A phenylalanine sat at the very tip of the target's chain, closing a short leucine-glycine-phenylalanine tail beside a set of beta strands. That tail and those strands formed the site for a designed nanobody against elongation factor 1-beta from Sulfurisphaera tokodaii.

Target sequence: MTDVLVVVKVFPESDEVNLDNLYEEIGKKLPAGYKLVRKETEPIAYGLKALIAYVQMPENVEGGTDTLEEIINSIQGVSHAEVVGITRLGF

Starting nanobody: QLQLVESGGGLVQAGGSLRLSCTASGSSDMMGWFRQGPGKEREFVASIVIKIEYTYYVDSVKGRFTISRDNAKNTLYLQMNSLKSEDTAVYYCAARTNEFDPRWTHWGKGTRVTVSS

Predicted starting complex, target first:
Amino acid sequence: MTDVLVVVKVFPESDEVNLDNLYEEIGKKLPAGYKLVRKETEPIAYGLKALIAYVQMPENVEGGTDTLEEIINSIQGVSHAEVVGITRLGF
Amino acid sequence: QLQLVESGGGLVQAGGSLRLSCTASGSSDMMGWFRQGPGKEREFVASIVIKIEYTYYVDSVKGRFTISRDNAKNTLYLQMNSLKSEDTAVYYCAARTNEFDPRWTHWGKGTRVTVSS
């Protein structure tokens, strides 16, 4: 019985996208059992930053992180989202 | 090589409290506590993702145990409150040095906790 911590790098469509609002929108769309736990930003280019979102979810979800990626990619203002890390939290 | 040394185990009455410590000789990505009770398999208790200080617990200890870390002393703690006889076990400190390897690769020798009724 364990959860995983999934690190998602989220590329905004432009530097006009508010990353704090984007983070809040991700939290609203997560399914039951998923938890948005931390954000960071990372520079991509001059004036443009990616959102780094940390999501706790169950390890044994069918399809792994595909649903999480699809949800985040569907949000207005997101150009692209990709999982960049997965860490088991328990055993 | 990373070495882990536990301390703080002992005899305590049910309902009591005890704080375990684990001093690490080097850095790691995650640290945690495991325990092995009499006649039982070793089980996960709690962990911390050090970079972001994110804590995770097994359900049976939520609300009673708190994992924490003192970065300056490179020391992991387990505060155990409202102790029960089923918490009697040898408690092991563990570390994971590679975030992409799910295995707990470094282990202390353990510290014994006995909860009397």

All structures and binding outcomes here were computed rather than measured, each outcome a computational prediction from a model's judgment of the interface. Residues are numbered sequentially along each chain, without an antibody numbering scheme, and belong to the binder unless marked as the target's.

At the start, Met30, Phe34, Phe44 and Trp104 lay against the target's tail, while Ile52, Tyr54 and Tyr56 reached its strands. This design was the first reference. Each mutant was built from the current reference, compared with it, and carried forward only if it ranked higher.

The first mutant combined Ile52→Asp and Tyr54→Leu. Ile52 had rested on target Arg38 and Tyr54, and the binder's own Tyr54 on target Val37, Gln56 and Leu89, with a hydrogen bond to the glutamine. Binding dropped steeply, per the model. No reliable pose emerged, perhaps because a charge had replaced a greasy contact just as a nearby ring disappeared.

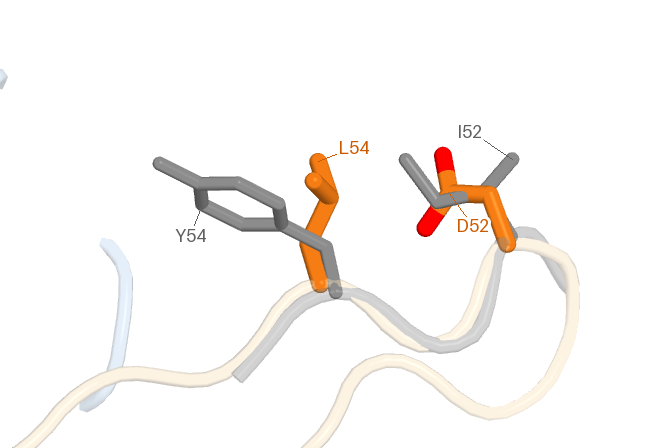
Tyr54→Leu and Ile52→Asp, with the old binder laid onto the new pose, old side chains gray and new ones orange; target residues, otherwise blue, are too distant to draw. The close-ups each come from a single predicted structure, whose polar contacts are dashed; the text counts only contacts that most of the models share.

Next came Lys51→Arg, Tyr54→Phe and Glu99→Ala. Lys51 had only grazed target Tyr54, binder Tyr54 had hydrogen-bonded to target Gln56, and Glu99 had lacked a steady partner. Predicted affinity went up, and this became the reference. Arg51 formed a salt bridge with target Glu40 and a hydrogen bond with target Tyr54, though it sat near the like-charged target Arg38. Phe54 lost the hydrogen bond but added target Leu5 to its packing, and Ala99's backbone bonded to target Thr87. Any of the three could have helped.

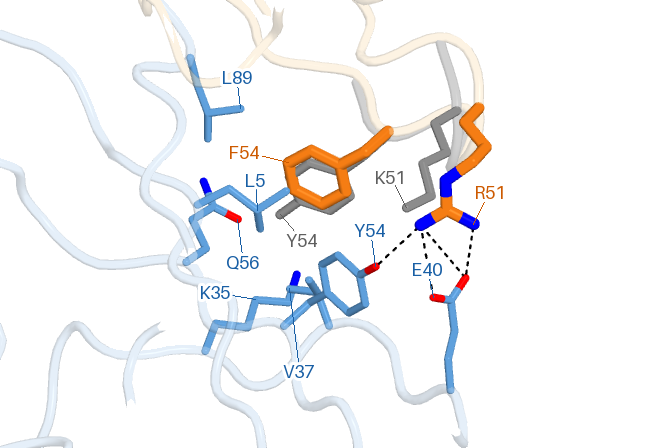
Tyr54→Phe and Lys51→Arg among target Leu5, Val37, Glu40, Tyr54, Gln56 and Leu89.

Phe54→Asp, Ala99→Pro and Pro102→Glu altered that ring, that backbone bond and a proline leaning on target Arg88. Together they made the modelled binder far less sticky, and it could not be placed with confidence. Aspartate is a poor match for a hydrophobic patch, and proline restricts the backbone and lacks an amide hydrogen, so several causes were plausible.

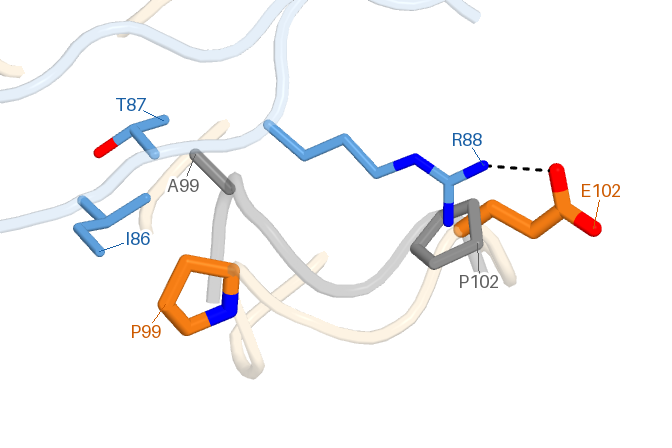
Ala99→Pro and Pro102→Glu near target Ile86, Thr87 and Arg88, with the old binder laid onto the new pose.

Asp29→Glu and Ala99→Glu changed a residue with no steady contact and the one bonded to target Thr87. Per the model, recognition probably stayed about the same, and the reference was kept. Glu99 touched and hydrogen-bonded to that threonine, Met30 let go of it, and Arg96 gained a bond to the backbone of target Gly90. These shifts may have cancelled out.

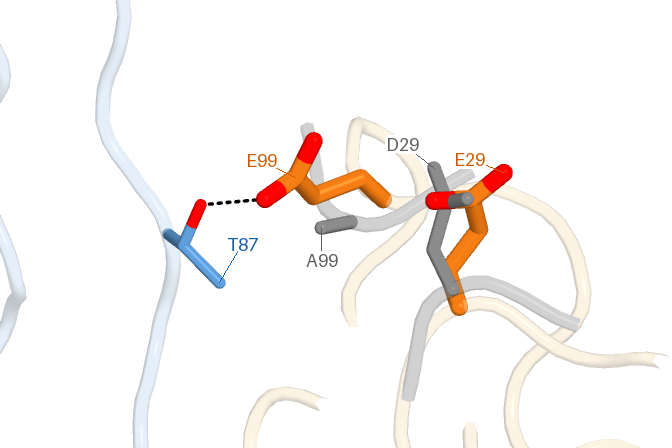
Ala99→Glu and Asp29→Glu, shown with target Thr87.

Arg96→Ser and Phe100→Arg replaced an arginine bonded to the backbone of target Arg88 and a ring lying on target Gly85. Given this pair, the model expected greatly diminished binding. Ser96 found no steady partner, Arg100 bonded to the backbone of target Val84, and Phe34 and Phe44 both lost target Phe91. Serine was probably too short to reach, and arginine may have been a poor stand-in for the ring.

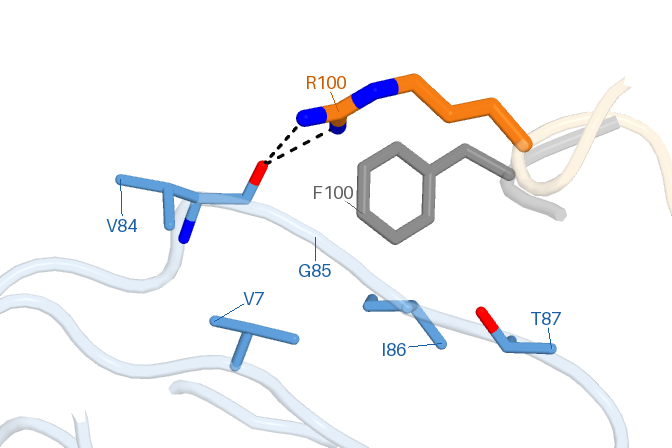
Phe100→Arg beside target Val7, Val84, Gly85, Ile86 and Thr87.

Ile52→Val and Phe54→Leu trimmed two side chains, the first on target Arg38 and Tyr54, the second on target Leu5, Val37, Gln56 and Leu89. Computed binding fell. Val52 kept both partners and Leu54 lost only the glutamine, but Phe34 and Phe44 again parted from target Phe91. Smaller residues may have filled the surface less well and shifted the binder's seating.

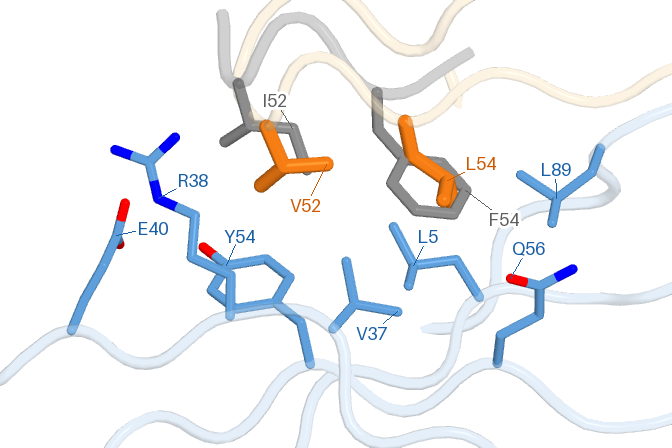
Phe54→Leu and Ile52→Val with target Leu5, Val37, Arg38, Tyr54, Gln56 and Leu89.

Met30→Ile and Arg96→Ile came next. Met30 had lain across target Thr87 and Leu89, and Arg96 had held the backbone between them. The affinity prediction was sharply down, with no trustworthy pose. Isoleucine branches close to the backbone and its side chain cannot hydrogen-bond, so it may have suited neither job.

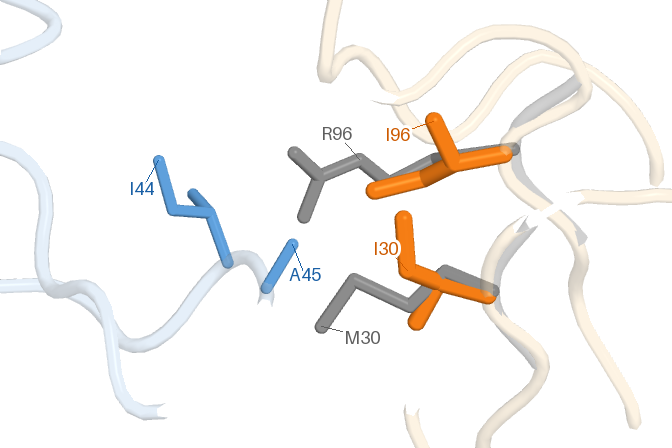
Met30→Ile and Arg96→Ile near target Ile44 and Ala45, with the old binder laid onto the new pose.

Arg51→Lys and Arg96→Lys exchanged the arginine bonded to target Glu40 and Tyr54 and the one on the backbone of target Arg88. The binder was predicted to be stickier, and both lysines entered the reference. They kept those bonds, while Lys51 avoided the close approach to target Arg38. Arg42 took over from Phe44 on target Phe91, and Phe54 lost target Leu5. Reduced repulsion at 51 or a better fit at 96 could have explained the gain.

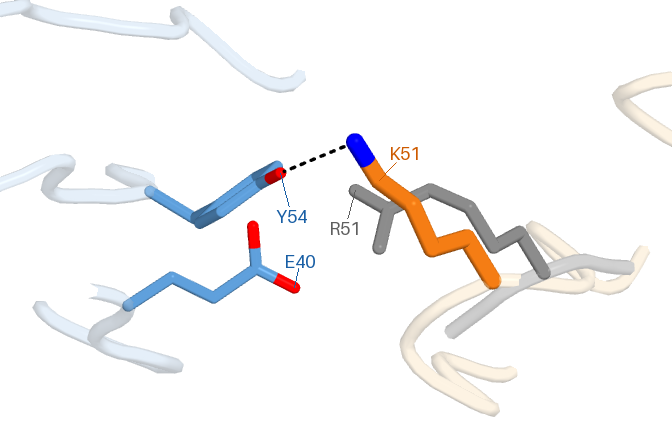
Arg51→Lys facing target Glu40 and Tyr54.

Asp29→Glu was then paired with Met30→Ile. The aspartate had no lasting contact, while the methionine spanned target Thr87 and Leu89. In the model's view, recognition was probably much impaired. Ile30 reached only the threonine, and Phe100 lost target Val7 and Ile86, despite new contacts elsewhere. Since Glu29 had been tolerated earlier, isoleucine's shorter reach was the likelier cause.

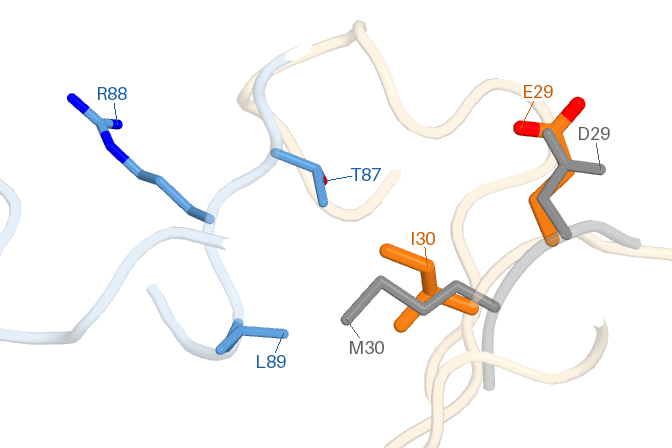
Met30→Ile and Asp29→Glu with target Thr87, Arg88 and Leu89.

Ile52→Tyr and Ala99→Asn enlarged two residues whose backbones bonded to target Arg38 and Thr87, respectively; Ile52 also nestled against target Arg38 and Tyr54. The model expected far weaker binding and offered no dependable pose. Extra bulk may have crowded places where the chains needed to approach closely.

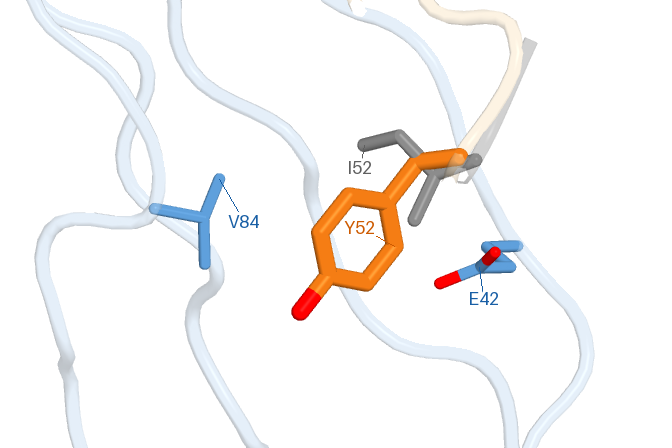
Ile52→Tyr near target Glu42 and Val84, with the old binder laid onto the new pose.

Met30→Glu and Lys51→Tyr replaced the methionine on target Thr87 and Leu89 and the lysine bonded to target Glu40 and Tyr54. Binding plunged in the prediction, leaving the pose uncertain. Putting a charge against a leucine while removing a salt bridge could have been costly on both counts.

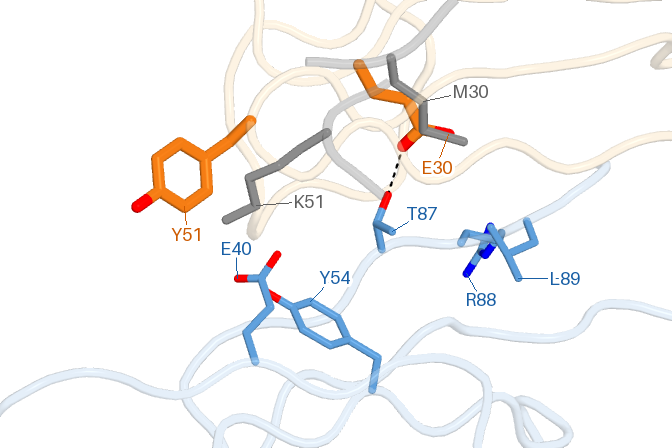
Met30→Glu and Lys51→Tyr with target Glu40, Tyr54, Thr87, Arg88 and Leu89.

Lys96→Arg and Ala99→Glu restored two starting residues, at positions bonded to target Arg88 and Thr87. Computed affinity was far lower. Arg96 bonded to the backbone of target Arg88 and Gly90, but Glu99 had no steady contact, Met30 lost target Thr87, and Phe34 and Arg42 lost target Phe91. The lost packing may have outweighed the added bond. Glu99 had been tolerated beside Arg96 before, so it could not simply be blamed.

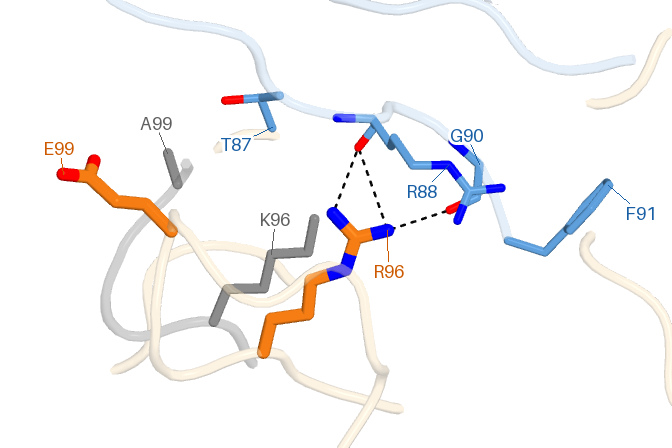
Lys96→Arg and Ala99→Glu alongside target Thr87, Arg88, Gly90 and Phe91.

Ser28→Ala and Lys51→Arg changed a serine with no steady contact and the lysine on target Glu40 and Tyr54. The modelled binder became slightly stickier and took over as the reference. Ala28 stayed clear of the target, Arg51 kept the lysine's bonds while again nearing target Arg38, and Tyr56 picked up target Thr2. The contacts did not clearly explain the small gain. It did suggest that the earlier double lysine mutant had owed more to position 96.

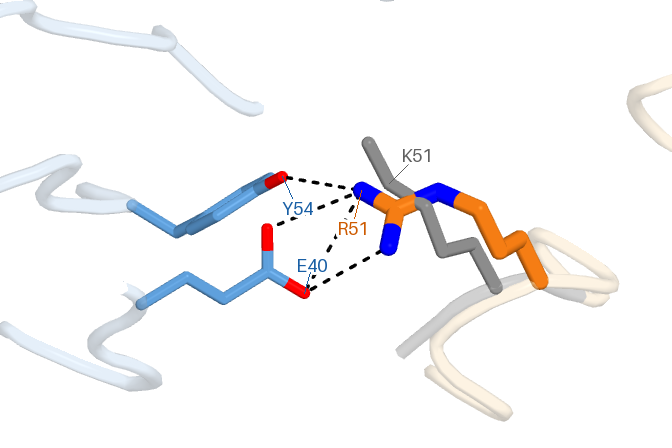
Lys51→Arg facing target Glu40 and Tyr54.

Lys96→Glu and Ala99→Ser reversed the charge at the backbone of target Arg88 and added a hydroxyl to the residue bonded to target Thr87. Per the model, recognition probably suffered badly. Both bonds vanished: Glu96 had no steady partner and Ser99 merely brushed target Ile86. Unlike lysine, a carboxylate cannot donate a hydrogen bond to a backbone carbonyl, which plausibly contributed.

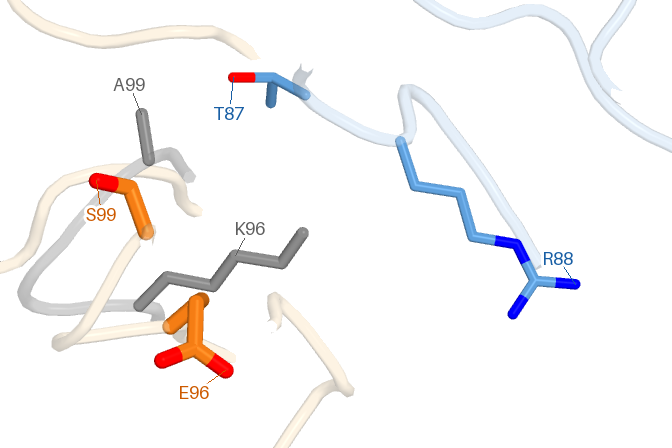
Ala99→Ser and Lys96→Glu beside target Thr87 and Arg88.

Met30→Glu, Phe54→Thr and Tyr56→Asp changed three residues surrounding target Leu89. Phe54 had also covered target Leu5 and Val37, and Tyr56 target Thr2 and Asp3. The expected binding was greatly diminished, with no convincing pose. The likely trouble was lost hydrophobic cover, along with a new negative charge near target Asp3.

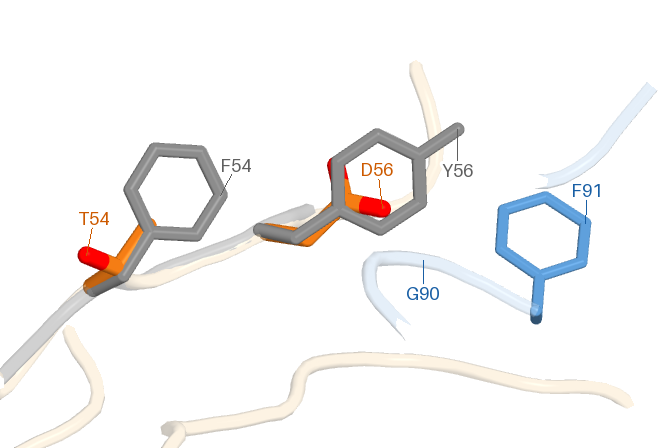
Tyr56→Asp and Phe54→Thr near target Gly90 and Phe91, with the old binder laid onto the new pose.

Ser47→Ile and Tyr56→His replaced residues that hydrogen-bonded to the target backbone at Leu89 and Asp3, respectively. Modelled binding dropped a long way. Both newcomers touched target Leu89, but neither bond survived, and Met30 and Phe44 lost that leucine. Isoleucine may have crowded its neighbors, while histidine probably lacked tyrosine's reach.

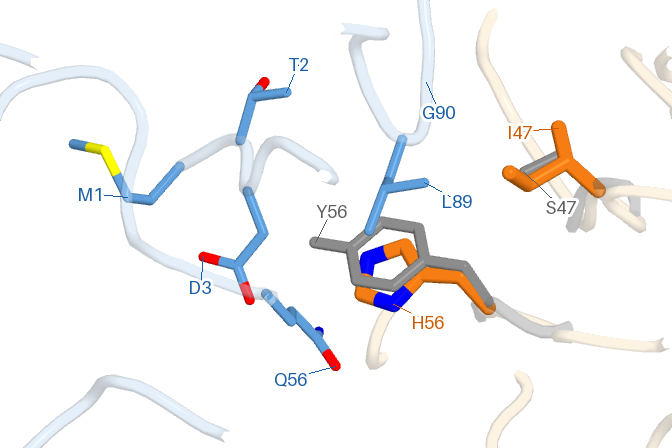
Tyr56→His and Ser47→Ile among target Thr2, Asp3, Gln56, Leu89 and Gly90.

Ile52→Tyr and Lys96→Tyr put rings in place of the isoleucine on target Arg38 and Tyr54 and the lysine on the backbone of target Arg88. The affinity forecast was heavily down, and the pose was unresolved. Both mutants carrying Tyr52 had ended this way, hinting at a size limit, though neither tested it alone.

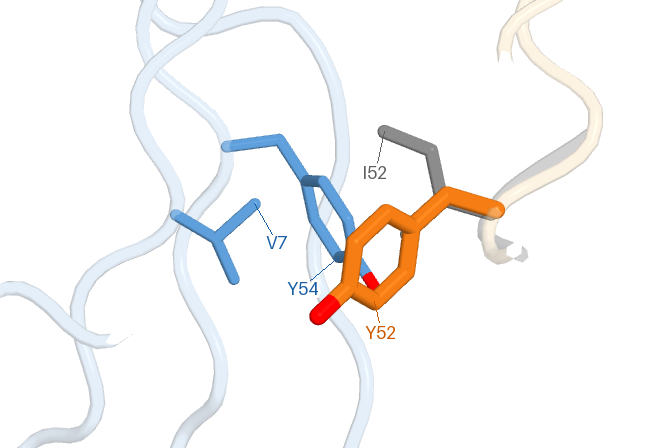
Ile52→Tyr near target Val7 and Tyr54, with the old binder laid onto the new pose.

Phe100→Gln and Trp104→Met exchanged a ring covering target Val7, Gly85 and Ile86 and a tryptophan bonded to the backbone of target Gly90. This left the binder less sticky in the prediction. Gln100 bonded to the backbone of target Ile86, and Met104 settled against target Phe91. One position traded packing for a hydrogen bond and the other did the reverse, apparently at a net cost.

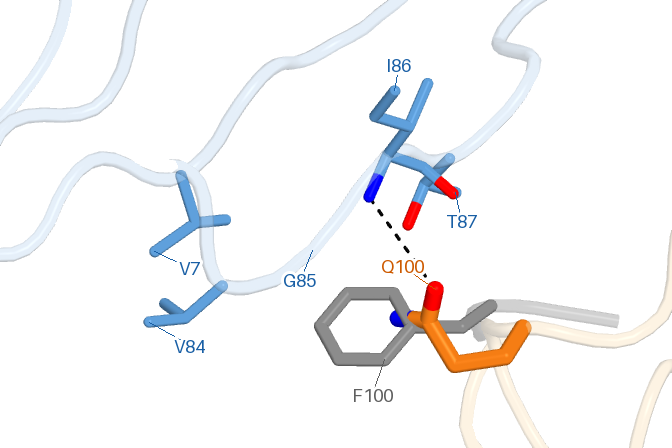
Phe100→Gln beside target Val7, Val84, Gly85, Ile86 and Thr87.

Another mutant combined Met30→Ile, Lys96→Arg and Thr97→Val. Met30 had touched target Thr87 and Leu89, Lys96 had bonded to target Arg88, and Thr97 had no regular partner. The model judged recognition probably impaired. Arg96 kept the backbone bond and Val97 made no steady contact, while Ile30 only skimmed target Thr87 and Arg88. Losing methionine's reach to target Leu89 was again a plausible part of the cause.

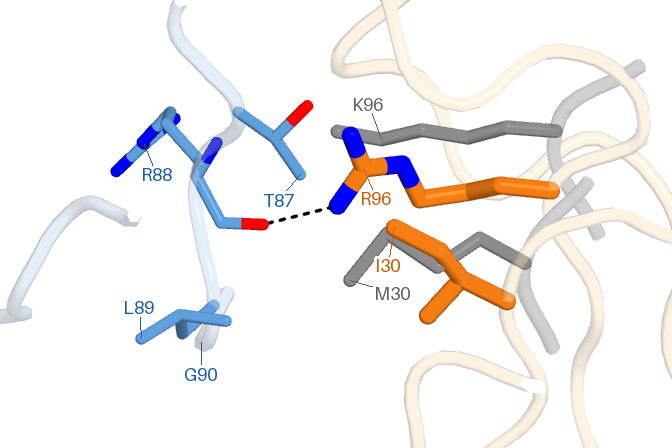
Met30→Ile and Lys96→Arg with target Thr87, Arg88, Leu89 and Gly90.

The best design overall was therefore the reference set by Ser28→Ala and Lys51→Arg, which also carried Tyr54→Phe, Arg96→Lys and Glu99→Ala. Its predicted binding was far better than the starting nanobody's, and its interface was modelled with confidence.

Final nanobody: QLQLVESGGGLVQAGGSLRLSCTASGSADMMGWFRQGPGKEREFVASIVIRIEFTYYVDSVKGRFTISRDNAKNTLYLQMNSLKSEDTAVYYCAAKTNAFDPRWTHWGKGTRVTVSS

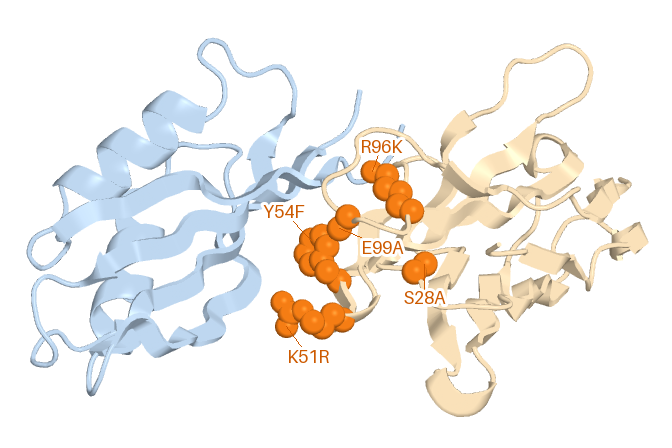
The whole final complex, with the target pale blue, the binder pale orange and side chains that differ from the start as orange spheres.

What the predictions favored was a binder that wrapped the target's tail in hydrophobic side chains while hydrogen-bonding to its backbone. A flexible Met30 and the rings of Phe44, Phe54 and Tyr56 surrounded target Leu89, while Phe34, Arg42 and Trp107 met target Phe91. Lys96, Ser47 and Trp104 held the target backbone at Arg88, Leu89 and Gly90, with lysine apparently preferred to arginine at 96.

Along the strands, the predictions favored a positive residue at 51 for target Glu40, a medium-sized hydrophobic isoleucine at 52, and a tyrosine at 56 long enough to bond to target Asp3. They also favored a small alanine at 99 beside target Thr87 and a ring at 100 over target Val7, Gly85 and Ile86.

The things to avoid were acids at 30, 52, 54, 56 or 96, isoleucine at 30 or 47, a bulky ring at 52, and loss of the rings at 54 and 100. Because every mutant carried several substitutions, each of these preferences remained an inference. Across them, a new hydrogen bond seldom seemed to repay lost packing around the target's tail.